Biochemist: An aspartate sits on a strand of the target, the archaeal 50S ribosomal protein L30e, at a site shared with lysines and hydrophobic side chains. Our binder is a nanobody, numbered sequentially along its chain, as is the target.

The target sequence: MDISVKIKKAETNGNLIIGLNSVMVAVRQGNLSDVILSSNCPGNIRDDVTYTAKLSKVPVADFDGDSSDLGEICRKPFNISVLGLSEKKA

The starting nanobody: DVQLVESGGGLVQPGGSLRLSCAASESISDFYRLAWYRQGPGEQRELVAVISFLDLINYADSVKGRFTISRDNAKNMVYLLMSNLRPEDTAVYYCNRNPNAPWGQGTQVTVSS

The two are predicted to dock like this:
């Protein structure tokens, strides 16, 4: 399954968590399905996110595209280096 | 609400194998998270294995290399294949989407010589 297809589905359903700070909070809370990193995610950020996600057993995927590409798929007018997927519940 | 029903538990000797099954009352293809948990006697429930929306998998360190989680979306089933079982794996096993969703009755796995 193409990661891009799944990201677009999550965007449509309101299941994106965007940005380093929001994703790190969600990882620590344990209700996050996946973390996705852009190809140009800075190394220190990649290392911090990957370590934190490992502790919470949240899988981390590398997106085959840069932060501009990831922002475009998420339909945002800004670059995205760190993205989370989470099923939202009311 | 989706109902998840666990089965496949039993009594097995150390070193043995079991396959646990989790049957869903509706389609699981769009679930973001499917996981197995376990609770040993007098213990808190702990995460054993998880499969994510991207079909990525994580295991608890204590079971890594011995347990395999999988899903069959066509059959609405989640599985946990347990190999090289140890007495410490004795627990009631549960499948669930996340800790806040309703829990089923679980299935008892007992590893004893």
């Amino acid at each position: 399954m193409d990661i891009s297809v799944k990201i677009k589905k999550a965007e449509t359903n309101g299941n994106l968590i965007i940005g380093l700070n929001s994703v790190m909070v969600a990882v620590r809370q344990g209700n996050l399905s996946d973390v996705i990193l852009s190809s140009n995610c800075p190394g220190n950020i990649r290392d911090d996110v990957t370590y934190t996600a490992k502790l919470s057993k949240v899988p981390v995927a590398d997106f085959d595209g840069d932060s501009s590409d990831l922002g475009e798929i998420c339909r945002k007018p800004f670059n995205i280096s760190v993205l989370g997927l989470s099923e939202k519940k009311a | 609400d989706v109902q998840l029903v666990e089965s496949g538990g039993g009594l097995v000797q150390p070193g043995g194998s079991l396959r646990l099954s989790c049957a869903a009352s509706e389609s699981i293809s769009d679930f973001y998270r499917l996981a197995w948990y376990r609770q040993g006697p007098g213990e808190q429930r702990e995460l054993v294995a998880v499969i994510s929306f991207l079909d990525l998998i994580n295991y608890a360190d204590s079971v890594k290399g011995r347990f395999t989680i999988s899903r069959d979306n066509a059959k609405n089933m989640v599985y946990l294949l347990m190999s090289n079982l140890r007495p410490e794996d004795t627990a009631v096993y549960y499948c669930n989407r996340n800790p806040n969703a309703p829990w089923g009755q679980g299935t008892q796995v007992t590893v004893s010589s």

Structural biologist: That aspartate is the target's D34, which faces the binder's CDR2. All structures and outcomes here are predictions, untested by experiment. Each design is compared with the incumbent, the best so far.

Biochemist: Do Y32A and L54I together make the binder stickier?

Structural biologist: No, it is predicted to be far less sticky. Originally, Y32 in CDR1 lies against target A10, N15, S33 and L85 through E87, hydrogen bonding to N15, while L54 in CDR2 contacts target K6, D34, I36 and L85. The variant has no reliable pose. Losing the ring or moving the leucine's branch could each spoil the fit.

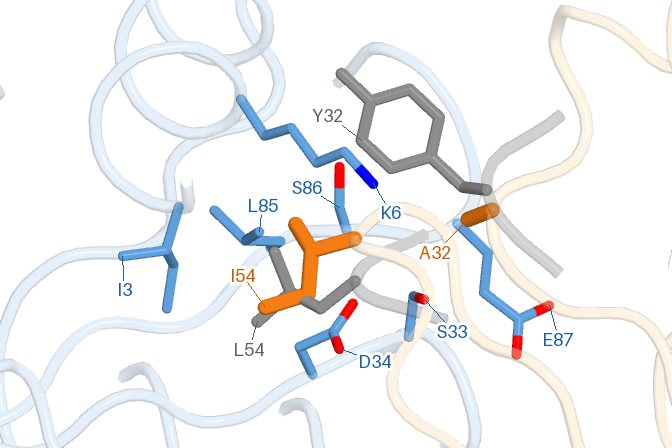
Y32A and L54I near target K6, D34 and L85, with old side chains gray, new ones orange and target residues blue. Only one of the repeated predictions is pictured each time, with dashes for its possible hydrogen bonds; the description keeps to bonds found in a majority of the models.

Biochemist: Would D55E with N58V, both in CDR2, bind better or worse?

Structural biologist: Better, by prediction, so both mutations carry forward. Position 55 goes from a salt bridge with target K6 to slight contact. Position 58 gives up a hydrogen bond to the target's K57 backbone, but valine rests against both K57 and P59. A nonpolar group plausibly suits that proline and the lysine's hydrocarbon stem, though neither mutation is isolated.

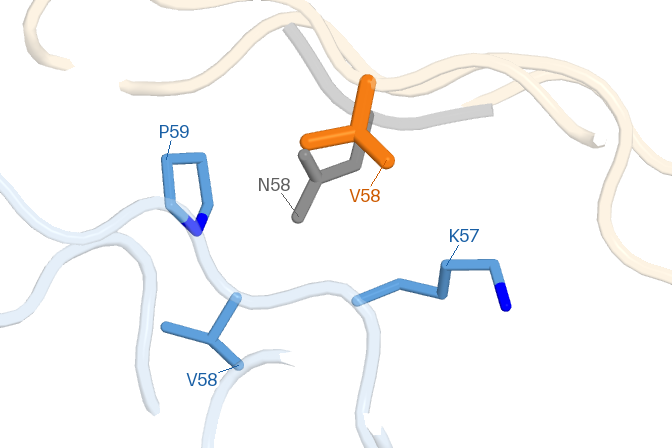
N58V beside target K57, V58 and P59.

Biochemist: What's the likely effect of I57P in CDR2?

Structural biologist: Likely a gain in binding, and it joins the incumbent. Neither residue keeps steady contact with the target, but binder R33 trades contact with target S33 for a hydrogen bond to the target's K57 backbone. Proline may help indirectly by restricting the loop's shape.

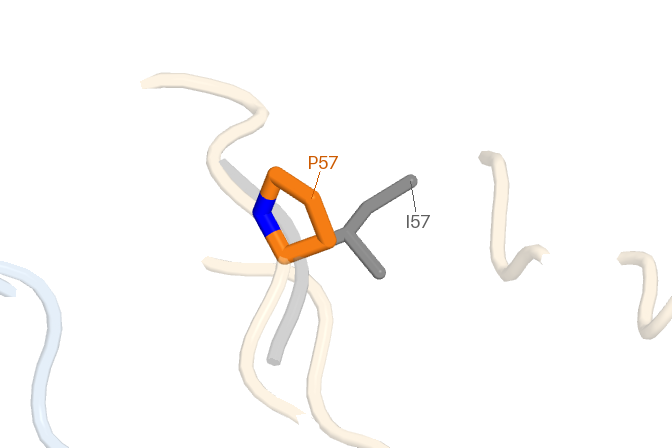
I57P, with no target residue close enough to draw.

Biochemist: Does Y32I make it stickier?

Structural biologist: No, less sticky in the prediction. Isoleucine keeps none of tyrosine's steady contacts, and R97 in CDR3 loses its salt bridge with target E87. Binder F31 moves against target K9, A10 and N13, apparently without compensating. Hydrophobicity alone seems insufficient at position 32.

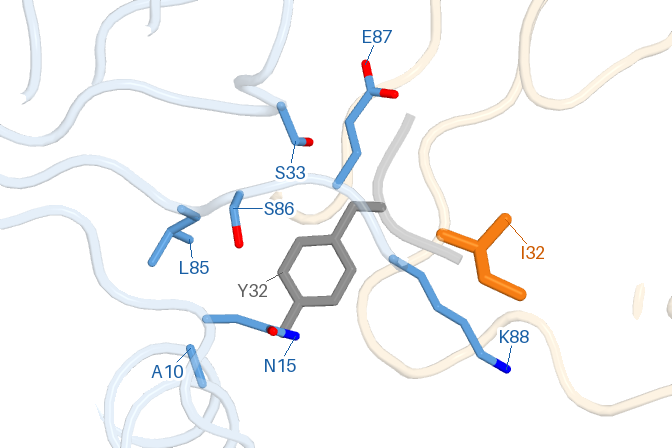
Y32I near target N15, S33, L85 and E87.

Biochemist: Would D30G in CDR1 with N100S in CDR3 bind better or worse?

Structural biologist: Neither; the prediction is about the same, so the incumbent stays. Glycine loses the salt bridge with target K9 and only grazes E87, while binder F53 gains contact with target L85. Position 100 has no steady contact either way. The K9 bridge looks dispensable, or its loss is offset.

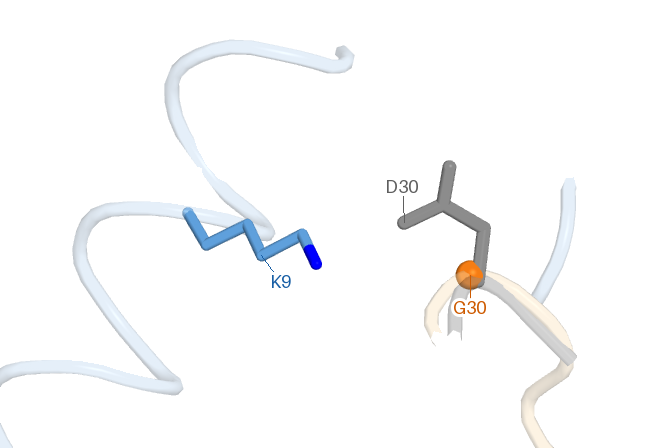
D30G beside target K9.

Biochemist: What's the likely effect of D30G paired with its neighbor F31I?

Structural biologist: Likely a gain, and this becomes the incumbent. Again the bridge to target K9 goes and binder F53 reaches target L85. Isoleucine, like phenylalanine, merely brushes target E87. Comparison with the previous design points toward F31I, alone or in concert with glycine, but the contacts don't explain the gain.

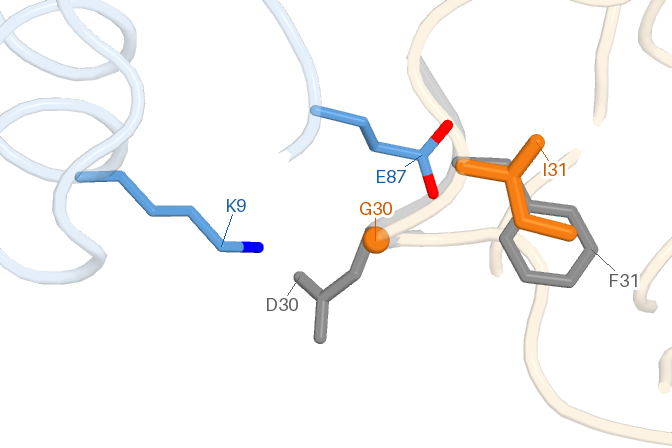
D30G and F31I near target K9 and E87.

Biochemist: Does F53Y in CDR2 make it stickier?

Structural biologist: No, the prediction is about equally sticky, so phenylalanine stays. Both rings lie against target K6 and L85, and both residues make backbone hydrogen bonds with target K6, S33 and D34. Tyrosine adds a hydrogen bond to the K6 backbone, with no evident benefit.

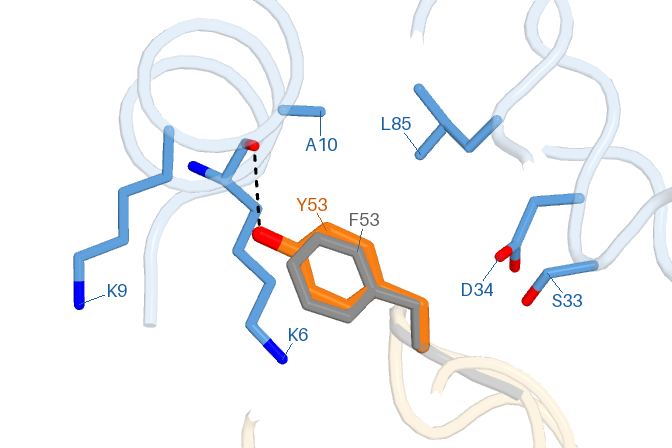
F53Y among target K6, S33, D34 and L85.

Biochemist: Would N100D bind better or worse?

Structural biologist: About the same, as modelled, and it isn't kept. Neither residue contacts the target steadily, so the added charge presumably finds no partner among the site's lysines.

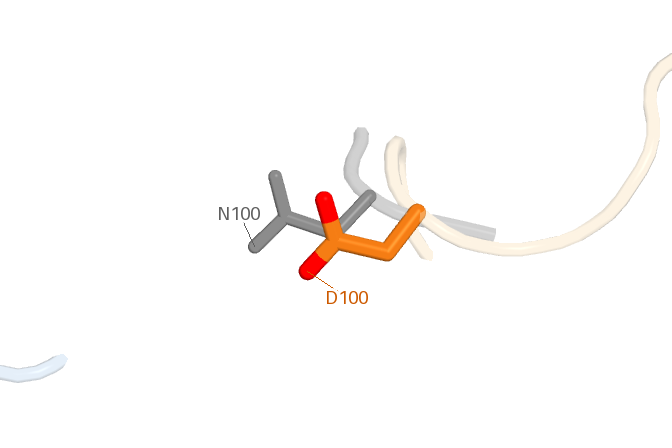
N100D, with no target residue close enough to draw.

Biochemist: What's the likely effect of Y32W with R33S in CDR1?

Structural biologist: Likely a loss. Tryptophan only skims target S33 and E87, and binder I31 takes over contact with target A10, N15 and L85. The new serine hydrogen bonds to target S33, where arginine made only light contact. The larger ring may not fit tyrosine's place, although either mutation could contribute.

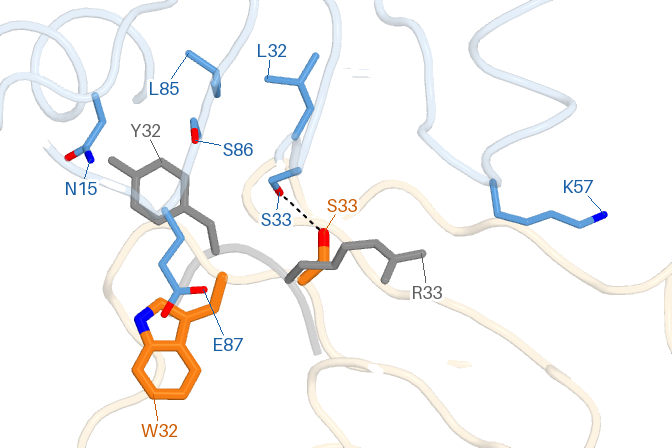
Y32W and R33S near target N15, S33, L85 and E87.

Biochemist: Do F53M and R97Y make it stickier?

Structural biologist: No, far less sticky by prediction. Methionine still touches target K6 and keeps the backbone bond with S33, but loses L85 and the backbone bonds with K6 and D34. Tyrosine at 97 loses the salt bridge with target E87. Binder E55, which bridges to target K6 in the incumbent, also lets go. Both sides of the interface suffer, so I can't divide the blame.

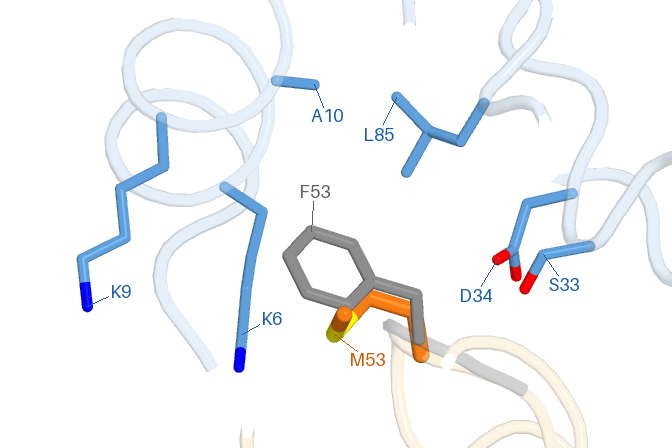
F53M near target K6, S33, D34 and L85.

Biochemist: Would Y32H with R33K bind better or worse?

Structural biologist: Worse than the incumbent, as computed. Histidine preserves much of tyrosine's network, including the hydrogen bond to target N15, but misses A10. Lysine settles against target S33, which arginine only brushed. Elsewhere, framework L47 leaves target K57, and binder F53 loses its backbone bond with target S33. Even these conservative mutations seem to disturb their neighbors.

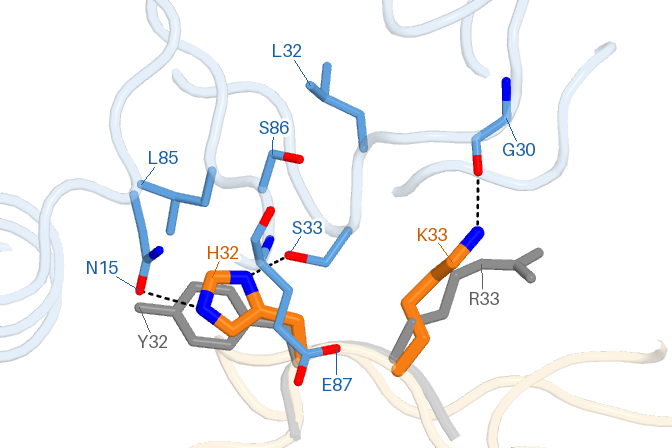
Y32H and R33K near target N15, S33, L85 and E87.

Biochemist: What's the likely effect of S52T in CDR2?

Structural biologist: Likely a loss in binding. Threonine keeps serine's hydrogen bond to target D34 and its contact with P59, but also presses against D34, and binder F53 loses its backbone bond to that aspartate. I infer that the extra methyl crowds a tight spot.

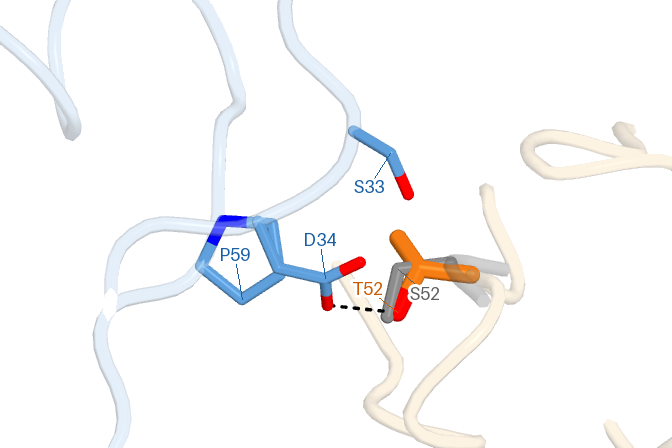
S52T beside target S33, D34 and P59.

Biochemist: Does V50D in CDR2 make it stickier?

Structural biologist: No, it is predicted to be far less sticky. Valine only grazes target K57, so an acid might seem a natural partner, yet the variant has no dependable pose. Perhaps a charge here is too enclosed to stay hydrated, or it unsettles the strand supporting the loop.

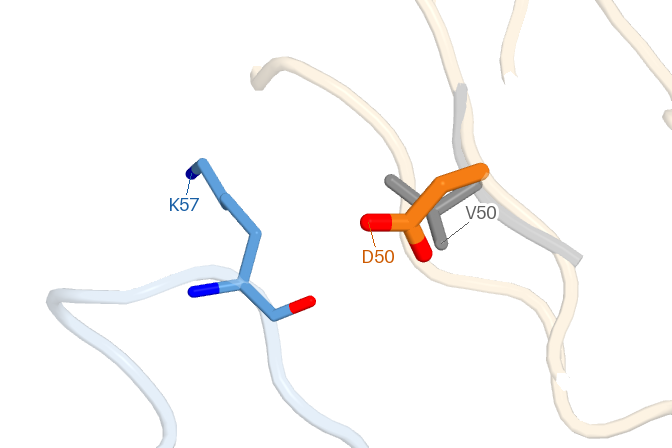
V50D laid onto the earlier design's pose, near target K57.

Biochemist: Would R33H with F53M bind better or worse?

Structural biologist: Far worse, by prediction. Histidine, like arginine, touches the target only lightly. Methionine keeps the backbone bonds and target L85 this time, but no longer lies against K6, and binder E55 loses its salt bridge to that lysine. Both methionine designs fare badly, which casts suspicion on F53M without isolating it.

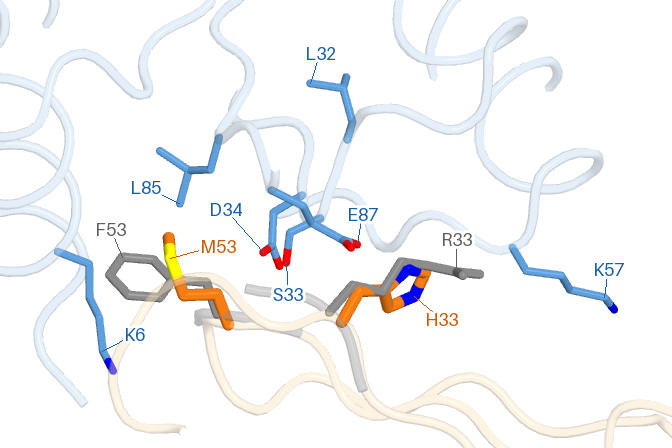
R33H and F53M near target K6, S33, D34 and L85.

Biochemist: What's the likely effect of Y32L with F53Y?

Structural biologist: Likely a loss. Leucine retains most contacts at position 32 but lacks target A10 and the hydrogen bond to N15. Tyrosine at 53 reproduces phenylalanine's contacts. Since F53Y alone is about neutral, Y32L is the likelier cause, probably through its shorter reach and missing hydroxyl.

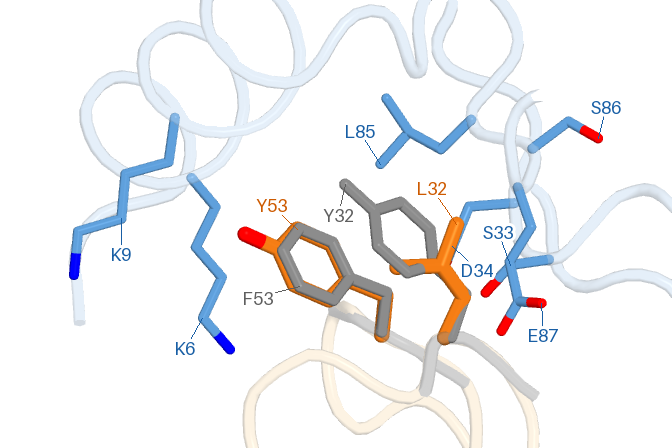
Y32L and F53Y near target K6, S33, L85 and E87.

Biochemist: Does F53L alone make it stickier?

Structural biologist: No, less sticky in the prediction. Leucine still touches target K6 but loses L85 and the backbone bonds with K6 and D34. Binder E55's salt bridge goes too. A flat ring may be what spans K6 and L85 while holding the loop in register.

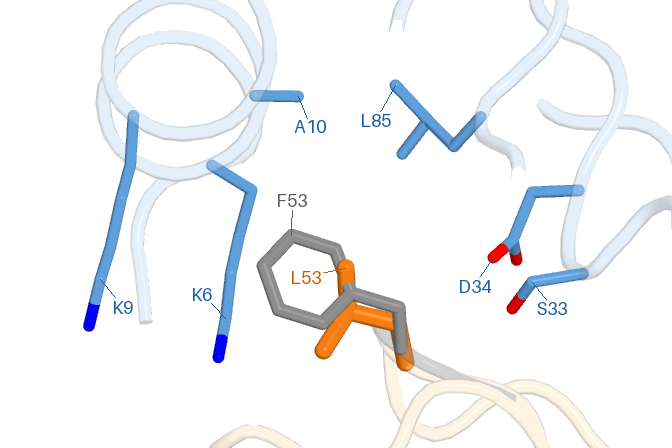
F53L among target K6, S33, D34 and L85.

Biochemist: Would I31L with F53R bind better or worse?

Structural biologist: Far worse, as modelled. Leucine grazes target K9 and K88 instead of E87. Arginine leaves target K6 and L85 to hydrogen bond with N15 and the S86 backbone. The pose shifts, and binder Y32 loses its hold on target N15. Arginine may be competing for tyrosine's partner, though I31L could contribute.

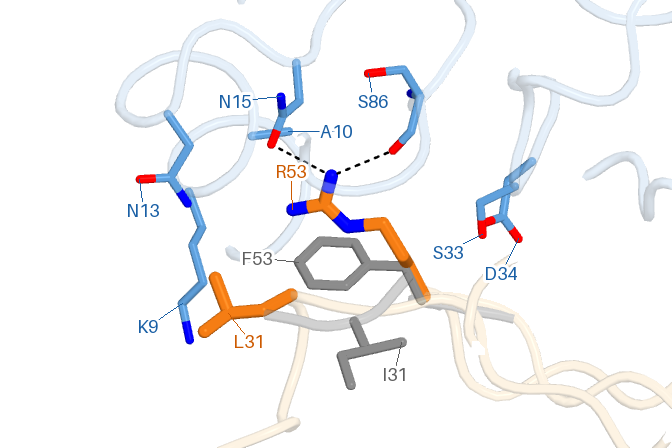
I31L and F53R near target K9, N15, S33 and S86.

Biochemist: What's the likely effect of S52G with V58Y?

Structural biologist: Likely a loss. Glycine cannot make serine's hydrogen bond to target D34. Tyrosine keeps valine's contacts with target K57 and P59 and adds K54, but binder Y32 and F53 both lose backbone bonds. Extra surface at the edge apparently doesn't repay a loosened center, whichever mutation loosens it.

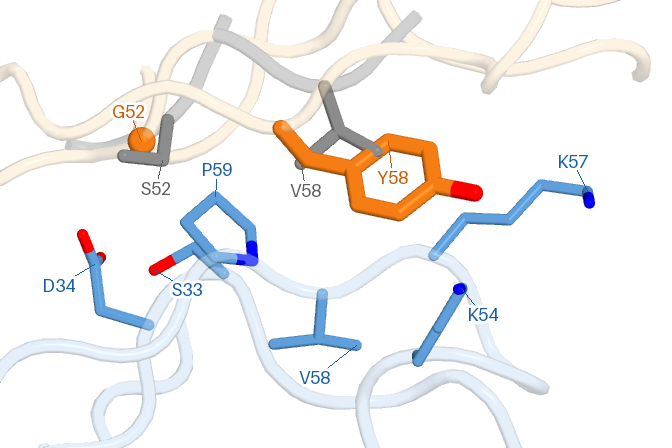
S52G and V58Y near target D34, K54, K57 and P59.

Biochemist: Which design is best overall?

Structural biologist: The one carrying D30G, F31I, D55E, I57P and N58V. It is predicted to bind far better than the start, with a confidently modelled interface.

Its sequence: DVQLVESGGGLVQPGGSLRLSCAASESISGIYRLAWYRQGPGEQRELVAVISFLELPVYADSVKGRFTISRDNAKNMVYLLMSNLRPEDTAVYYCNRNPNAPWGQGTQVTVSS

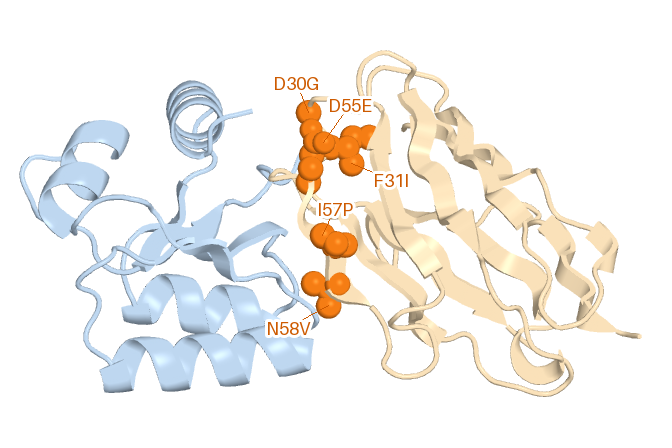
The final complex, with the target pale blue, the binder pale orange and side chains that differ from the start as orange spheres.

Biochemist: So what does this target want from a binder?

Structural biologist: The predictions favor tyrosine at binder position 32, reaching from target A10 to E87 and hydrogen bonding to N15. They favor phenylalanine or tyrosine at 53, across target K6 and L85, and a small serine at 52 to engage target D34 without crowding it.

Around that core, the best design places binder L54 against target I36 and L85, and binder L47, L56 and V58 along the target's K57 and P59. Binder E55 and R97 pair with target K6 and E87, though these supporting contacts aren't tested singly. Proline is favored at binder 57, while position 100 seems indifferent and the bridge to target K9 expendable.

The predictions argue against replacing Y32, removing the ring at 53, enlarging S52 or putting an acid at 50. The gains come from mutations around the core that leave its aromatic residues and hydrogen bonds in place.